Substitutions in a minibinder against a YbjN domain-containing protein

The target is a YbjN domain-containing protein from Phnomibacter.

Target sequence: MKYIFYILLLLLPASMQAQTKTETAKPGKLSSLIGKTGYEFTKTDGDIYVTKVEGKHNKEIYLIATESEGMVVLFSIVQEKAGATISVQQMKQLMKLALDLDRIKVGLDDEDETLMVRVDFSSRTLDAQELTEGLDQIGVAADEAYAIIQKK

Starting binder sequence: MSLSAIAEKAAKELGIDMNSGRPDDKDGDVIFSRRDPDSKDPNKKFVIYYDKKDKKLYSKRIDAD

Modelled complex:
Amino acid sequence: MKYIFYILLLLLPASMQAQTKTETAKPGKLSSLIGKTGYEFTKTDGDIYVTKVEGKHNKEIYLIATESEGMVVLFSIVQEKAGATISVQQMKQLMKLALDLDRIKVGLDDEDETLMVRVDFSSRTLDAQELTEGLDQIGVAADEAYAIIQKK
Amino acid sequence: MSLSAIAEKAAKELGIDMNSGRPDDKDGDVIFSRRDPDSKDPNKKFVIYYDKKDKKLYSKRIDAD
């Protein structure tokens, strides 16, 4: 029956993934690990994973994970265009934060000096424990950086 | 693709504003929490702490109730 075939496709999402493009649908390291972290991510069509956490200082922190060219990148936008407004004192505090936290880079992007926190992993060696630790660390970094730039 | 472009793409697709920042002023050392993926009990969580004095991040399983 033609309708049985259609119903089975709706009930077997894994077979639909295999039917669309096996080469382009090949599971990456990030997709295989992200569900083991305890964070509830939403995935975009472009394989960008986003979750929200409520920090101590910032109620709405978005953690973003993506994978490209053998690298997994975790990051968070702390404040768009923050470089236009941060003081020398705040810059010193951000530099201290970057040194104090494991793995984390803190910086301004080169386009508009948006303040970000990030960490990069090699996809080849990444496991669920390191991914989870990295997400915990990015969340803390984003929240602490937010607190620094809110205090003028 | 830059990280800003990745964030903008994700924000458009999900209908969110990642730069909105909503100040909060919670007491205590707890930063945030996540679910325990190895437990079937939804009340089991990991709480994330940051100890500024010792510069240590750690997580700890707790019961929510």

Every structure and binding outcome here is a computed prediction, not a measurement.

Problem: Assess whether the binder's S2->V mutant is likely to gain or lose affinity.

Solution: It is predicted to lose a great deal, so the starting design stays. Loop residue S2 only grazes target E111, yet with valine the binder cannot be placed reliably. So faint a contact does not explain the loss.

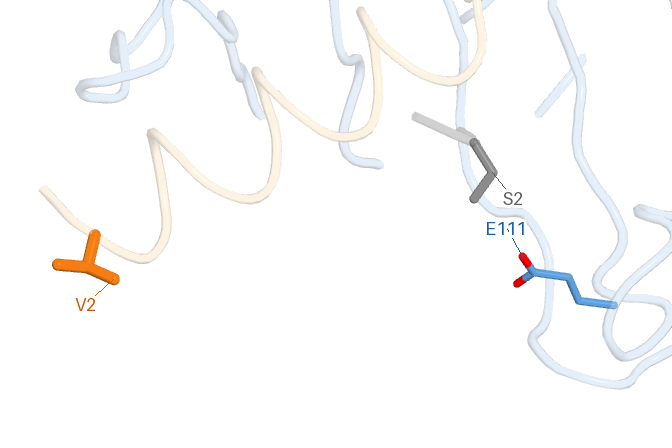
S2->V overlaid on the earlier pose near target E111, with the old side chain gray, the new one orange and target residues blue. Each close-up shows one of several predicted models, with close polar atoms joined by dashes; the discussion ignores those that don't recur across predictions.

Problem: Is E13->F likely to hurt the interaction?

Solution: Yes, it is predicted to hurt badly and is dropped. In the binder's first helix, E13 lies against target T44 and hydrogen bonds to the backbone of D45. Phenylalanine removes a like-charge pairing with D45, but its side chain cannot hydrogen bond, which may be why no dependable complex emerges.

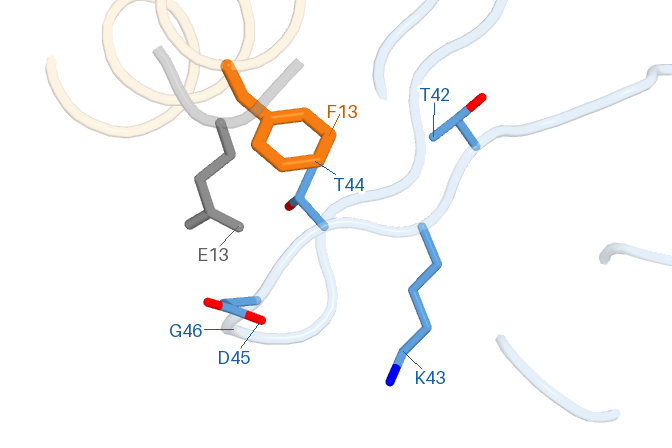
E13->F with target T44, D45 and G46.

Problem: If R34->Y and R35->K were the only differences from the best design so far, would predicted binding remain the same?

Solution: No, it would fall sharply, and neither is kept. In the binder's first strand, R34 meets target Y39 and T132 and forms a salt bridge with D136, while R35 pairs backbones with G38. The mutant's placement is uncertain. Losing the salt bridge is a plausible cause, though the pair cannot be separated here.

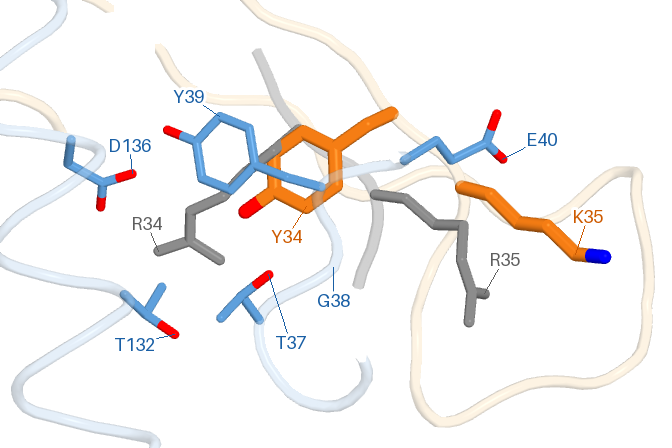
R34->Y and R35->K with target G38, Y39, T132 and D136.

Problem: Is the mutant with A7->S and F32->I likely to gain or lose affinity?

Solution: It is predicted to lose heavily and is discarded. The binder's helical A7 nestles against target F75 and I77, and its strand residue F32 covers Y39, V53, D136, G139 and V140. Added polarity at one site or reduced coverage at the other could explain why no reliable binding mode remains.

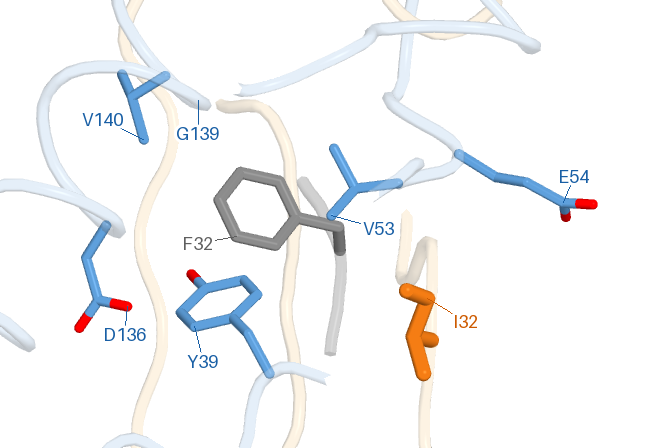
F32->I overlaid on the earlier pose, with target Y39, V53 and V140.

Problem: Would you expect I31->Q to hurt the interaction?

Solution: No, predicted binding stays about the same, and I31 is retained. Glutamine in this strand keeps the backbone bond to target K56 and the contact with V140, trading packing against K56 for hydrogen bonds to D143 and E144. Elsewhere, binder R34 gains contact with target G38, while binder R22 loses its salt bridge to target E60. Gains and losses may cancel.

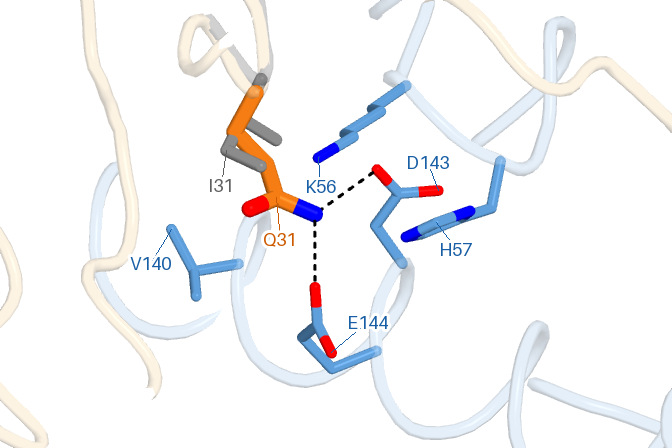
I31->Q with target K56, V140, D143 and E144.

Problem: With only K26->S and G28->W changed, would predicted binding hold?

Solution: No, it would drop steeply, so both are rejected. These binder loop residues each hydrogen bond through their backbone to target K56, and K26 also rests against it. The mutant finds no convincing position. Tryptophan may disallow a turn that glycine permits, or serine may offer too little contact.

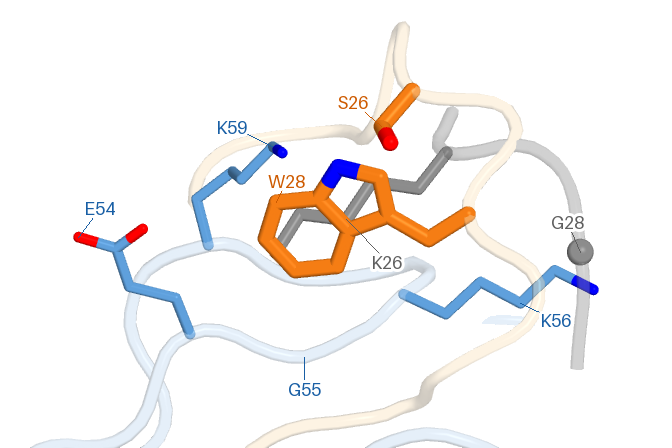
K26->S and G28->W with target E54, G55 and K56.

Problem: Assess whether D24->H is likely to raise or lower affinity.

Solution: It is predicted to raise it, and this becomes the best design so far. In the binder's loop, D24 pairs backbones with target H57 and touches K59. Histidine keeps both interactions, spreads across E54, H57 and N58, and hydrogen bonds to the backbone of G55. Binder P23 also reaches target Y146. A longer, uncharged hydrogen-bond donor probably suits a site beside acidic E54.

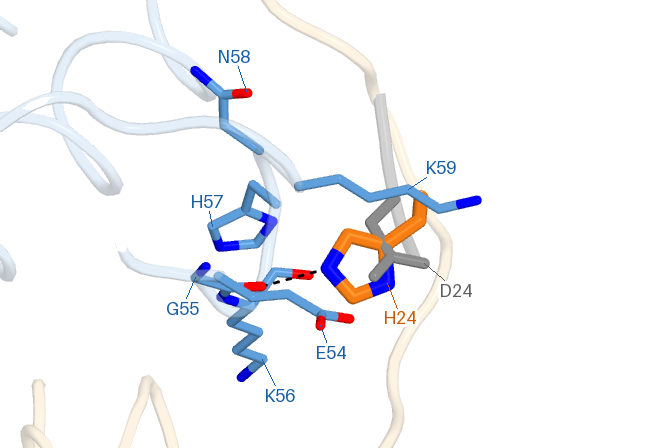
D24->H with target E54, G55, H57, N58 and K59.

Problem: Is A10->Y likely to harm the interaction?

Solution: Yes, severe harm is predicted, and A10 stays. This small side chain on the binder's helix sits against target I48. The tyrosine mutant has no trustworthy bound arrangement, suggesting there is no room for a ring.

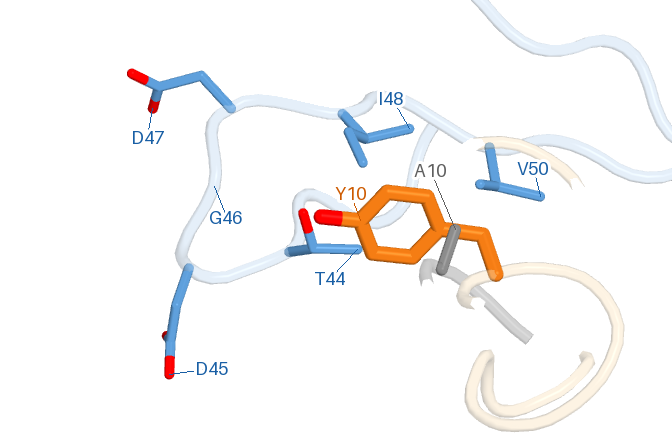
A10->Y overlaid on the earlier pose, with target T44, I48 and V50.

Problem: If H24->Q and V30->Q were the only differences from the best design so far, would predicted binding remain the same?

Solution: Yes, roughly, so neither is adopted. Binder Q24 preserves the bonds to the backbones of target G55 and H57 and adds one to E54, though it loses contact with N58. Binder loop position 30 merely brushes target K56 either way, and binder I31 slips off target D143. The result fits a preference for a neutral donor at position 24.

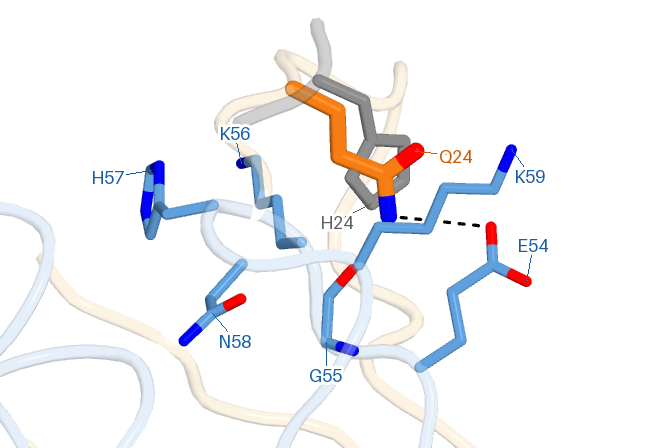
H24->Q with target E54, G55, H57 and K59.

Problem: Is the R34->Y mutant likely to gain or lose affinity?

Solution: A large loss is predicted, with no credible complex, and R34 stays. Tyrosine cannot replace the binder arginine's salt bridge to target D136 and may fit poorly by Y39 and T132. This substitution alone could therefore account for the earlier result with R35->K.

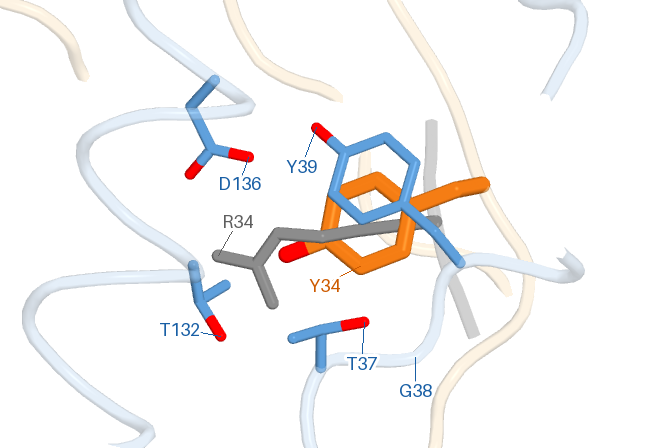
R34->Y with target Y39, T132 and D136.

Problem: Would L3->F be expected to hurt the interaction?

Solution: No, predicted binding is essentially unchanged, and L3 is kept. At the start of the binder's helix, both side chains contact target V73, F75, M116 and R118. This largely hydrophobic patch seems to accept a ring without rewarding it.

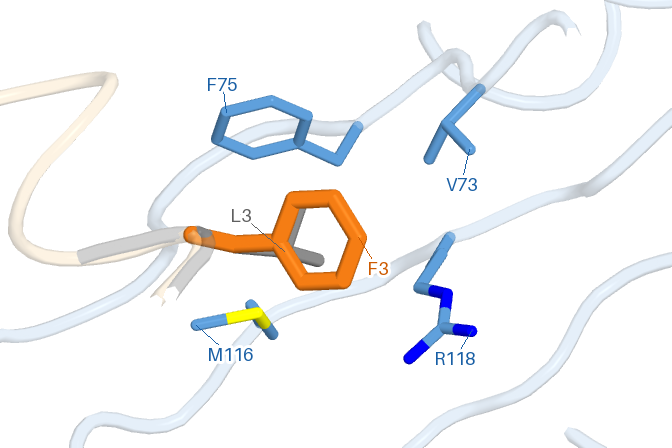
L3->F with target V73, F75, M116 and R118.

Problem: With only A10->K and L14->A changed, would predicted binding hold?

Solution: No, it would decrease greatly, and the pair is dropped. On the binder's helix, A10 faces target I48 and L14 lies across T42, T44 and V50. The mutant cannot be positioned with confidence. Lysine may crowd a nonpolar spot, and alanine may leave a gap.

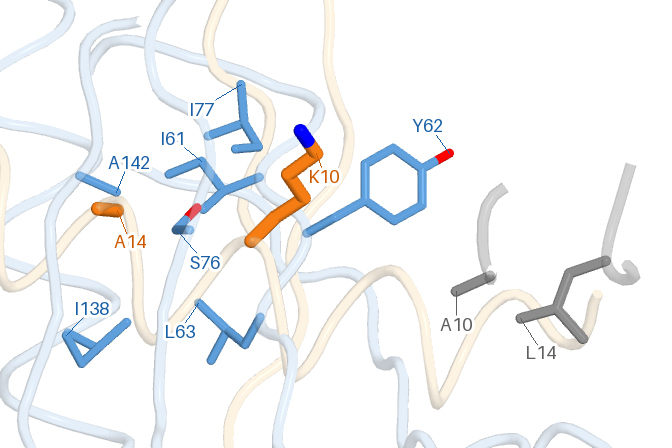
A10->K and L14->A overlaid on the earlier pose, with target Y62, L63 and I77.

Problem: Assess whether K26->M with R34->L is likely to gain or lose affinity.

Solution: The mutant is predicted to lose much of it and is set aside. In the best design so far, binder K26 forms a salt bridge with target E54, and binder R34 with target D136. Neither hydrophobic replacement can do so, and the bound arrangement becomes uncertain. This agrees with a need for R34, without separating the two effects.

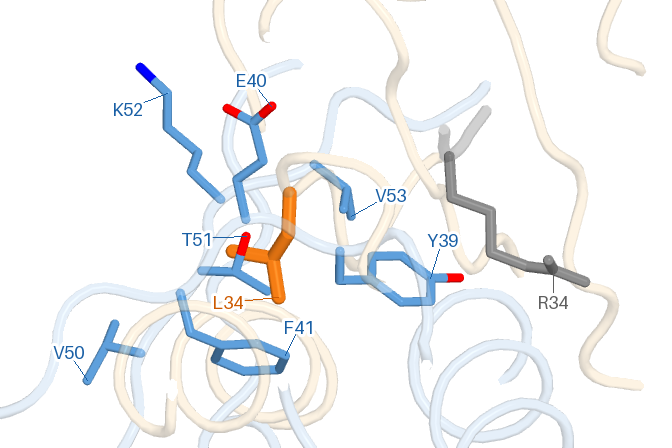
R34->L overlaid on the earlier pose, with target Y39, E40 and V53.

Problem: Are E8->F and I48->L together likely to hurt the interaction?

Solution: Yes, they are predicted to hurt it greatly, and neither is kept. The binder's helical position 8 has no lasting target contact before or after, and position 48, in its second strand, touches target D136 either way. The contacts do not explain this result.

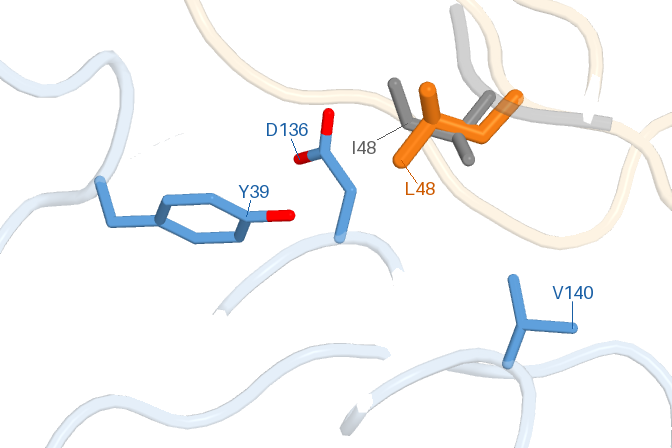
I48->L with target Y39, D136 and V140.

Problem: If K55->Y and L57->I were the only differences from the best design so far, would predicted binding remain the same?

Solution: No, it would increase, and both are carried forward. In the binder's third strand, Y55 gives up lysine's salt bridge to target D100 but still touches it, and also contacts and hydrogen bonds to K96. Binder I57 keeps target Q137 and V140 while exchanging D136 for L101, plausibly a better partner for a hydrophobic side chain. Either substitution could supply the gain.

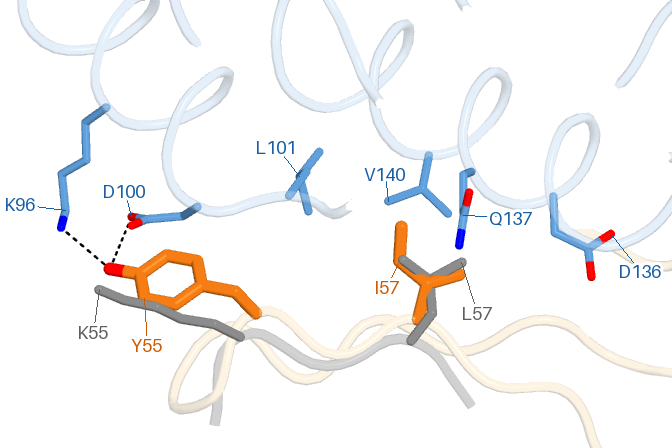
K55->Y and L57->I with target K96, D100, L101, Q137 and V140.

Problem: Is the mutant with I48->P and Y50->K likely to gain or lose affinity?

Solution: A major loss is predicted, and the mutant is discarded. In the binder's second strand, I48 touches target D136, and Y50 covers L101, V140 and E144. No reliable complex remains. Proline may disrupt the strand, while lysine puts a charge where a ring met hydrophobic residues.

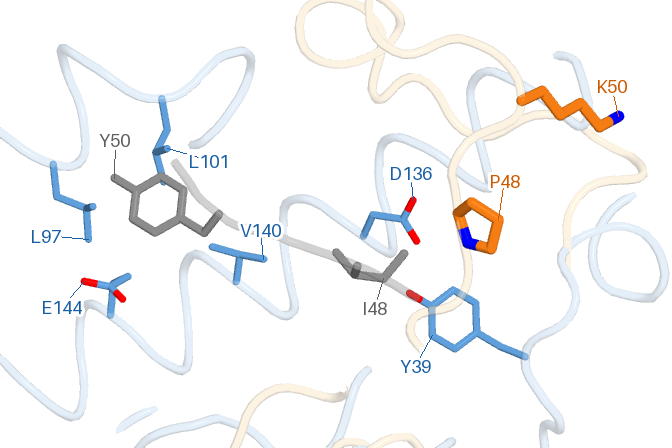
I48->P and Y50->K overlaid on the earlier pose, with target L101, D136, V140 and E144.

Problem: Would you expect N19->F with Y55->K to hurt the interaction?

Solution: No, they are predicted to help, and both enter the best design so far. In the binder's loop, F19 loses asparagine's hydrogen bonds to target E80 but stays against it and reaches hydrophobic I77. Binder K55 trades the contact with target K96 for its original salt bridge to D100, and binder E13 gains contact with target D45. New packing, the restored charge pair or both may be responsible.

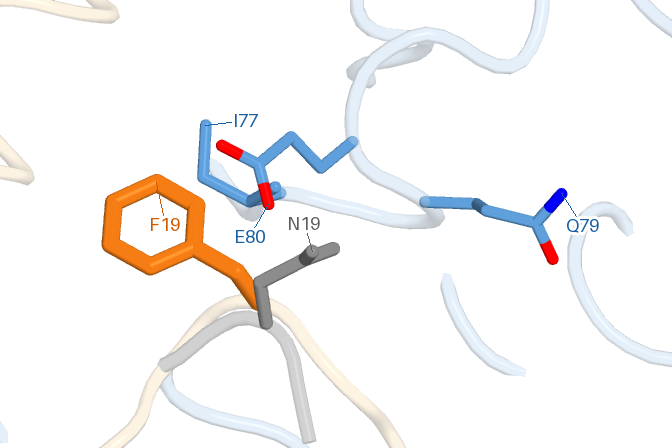
N19->F with target I77, Q79 and E80.

Problem: With only I31->Q and F32->A changed, would predicted binding hold?

Solution: No, it would decrease, so both are rejected. Binder Q31 again hydrogen bonds to target D143 and E144, but binder A32 touches only V53, abandoning Y39, D136, G139 and V140. The binder's neighboring loop also loses hydrogen bonds to target E54 and K56, although its D29 gains a salt bridge to K56. Since I31->Q was neutral in an earlier design, the missing ring is the likelier cause.

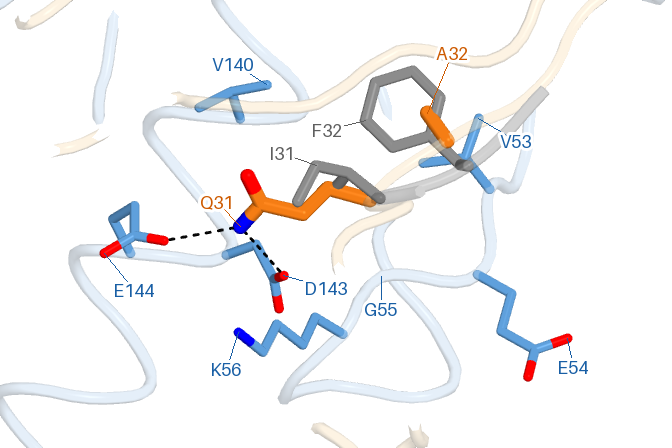
I31->Q and F32->A with target V53, V140, D143 and E144.

Problem: Assess whether L3->D with A7->R is likely to gain or lose affinity.

Solution: It is predicted to lose substantially and is not kept. The binder's L3 and A7 share a helical face against target V73, F75, I77 and M116. The mutant has no dependable placement, probably because charges suit this hydrophobic surface poorly, though either substitution might suffice.

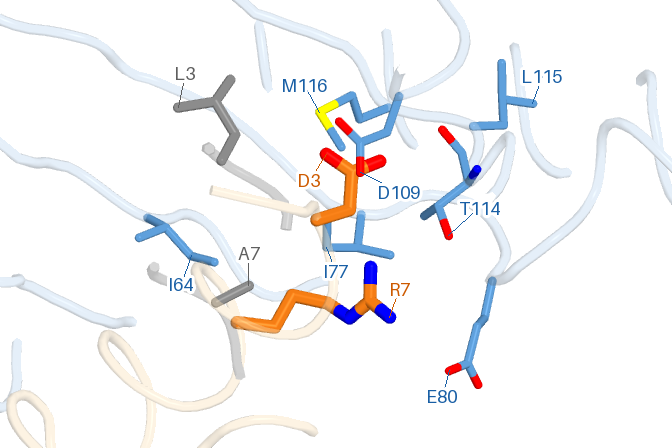
L3->D and A7->R overlaid on the earlier pose, with target I77, D109 and M116.

The best design overall carries N19->F, D24->H and L57->I, with K55 restored. It is predicted to bind far better than the start, and its interface is modelled with confidence.

Final binder sequence: MSLSAIAEKAAKELGIDMFSGRPHDKDGDVIFSRRDPDSKDPNKKFVIYYDKKDKKIYSKRIDAD

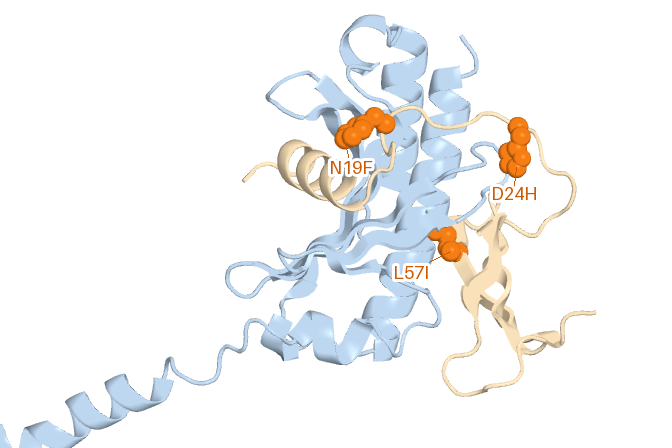
The final complex, with the target pale blue, the binder pale orange and side chains that differ from the start as orange spheres.

The predictions favor a binder helix with a nonpolar face against target I48, V50, V73, F75 and I77: leucine or phenylalanine at position 3, alanine at 7 and 10, and leucine at 14, flanked by hydrogen-bonding E13. In the binder's long loop, they favor a neutral donor at 24 beside target E54 and G55, with K26 and G28 holding target K56. Binder F19 against target I77 and binder I57 against target L101 belong to the best design, though each arrived with another substitution.

On the binder's strands, the predictions favor aromatic F32 and Y50 around target V140, R34 paired with target D136, and K55 or Y55 beside target D100. Position 31 accepts isoleucine or glutamine. They argue against bulk at 10, charge on the nonpolar helical face, shrinking F32 and replacing R34, with the caution that several of these lessons rest on paired substitutions. Even mild changes involving S2, or E8 and I48 together, fare poorly, so a sparse contact is no guarantee that a binder position is free to vary.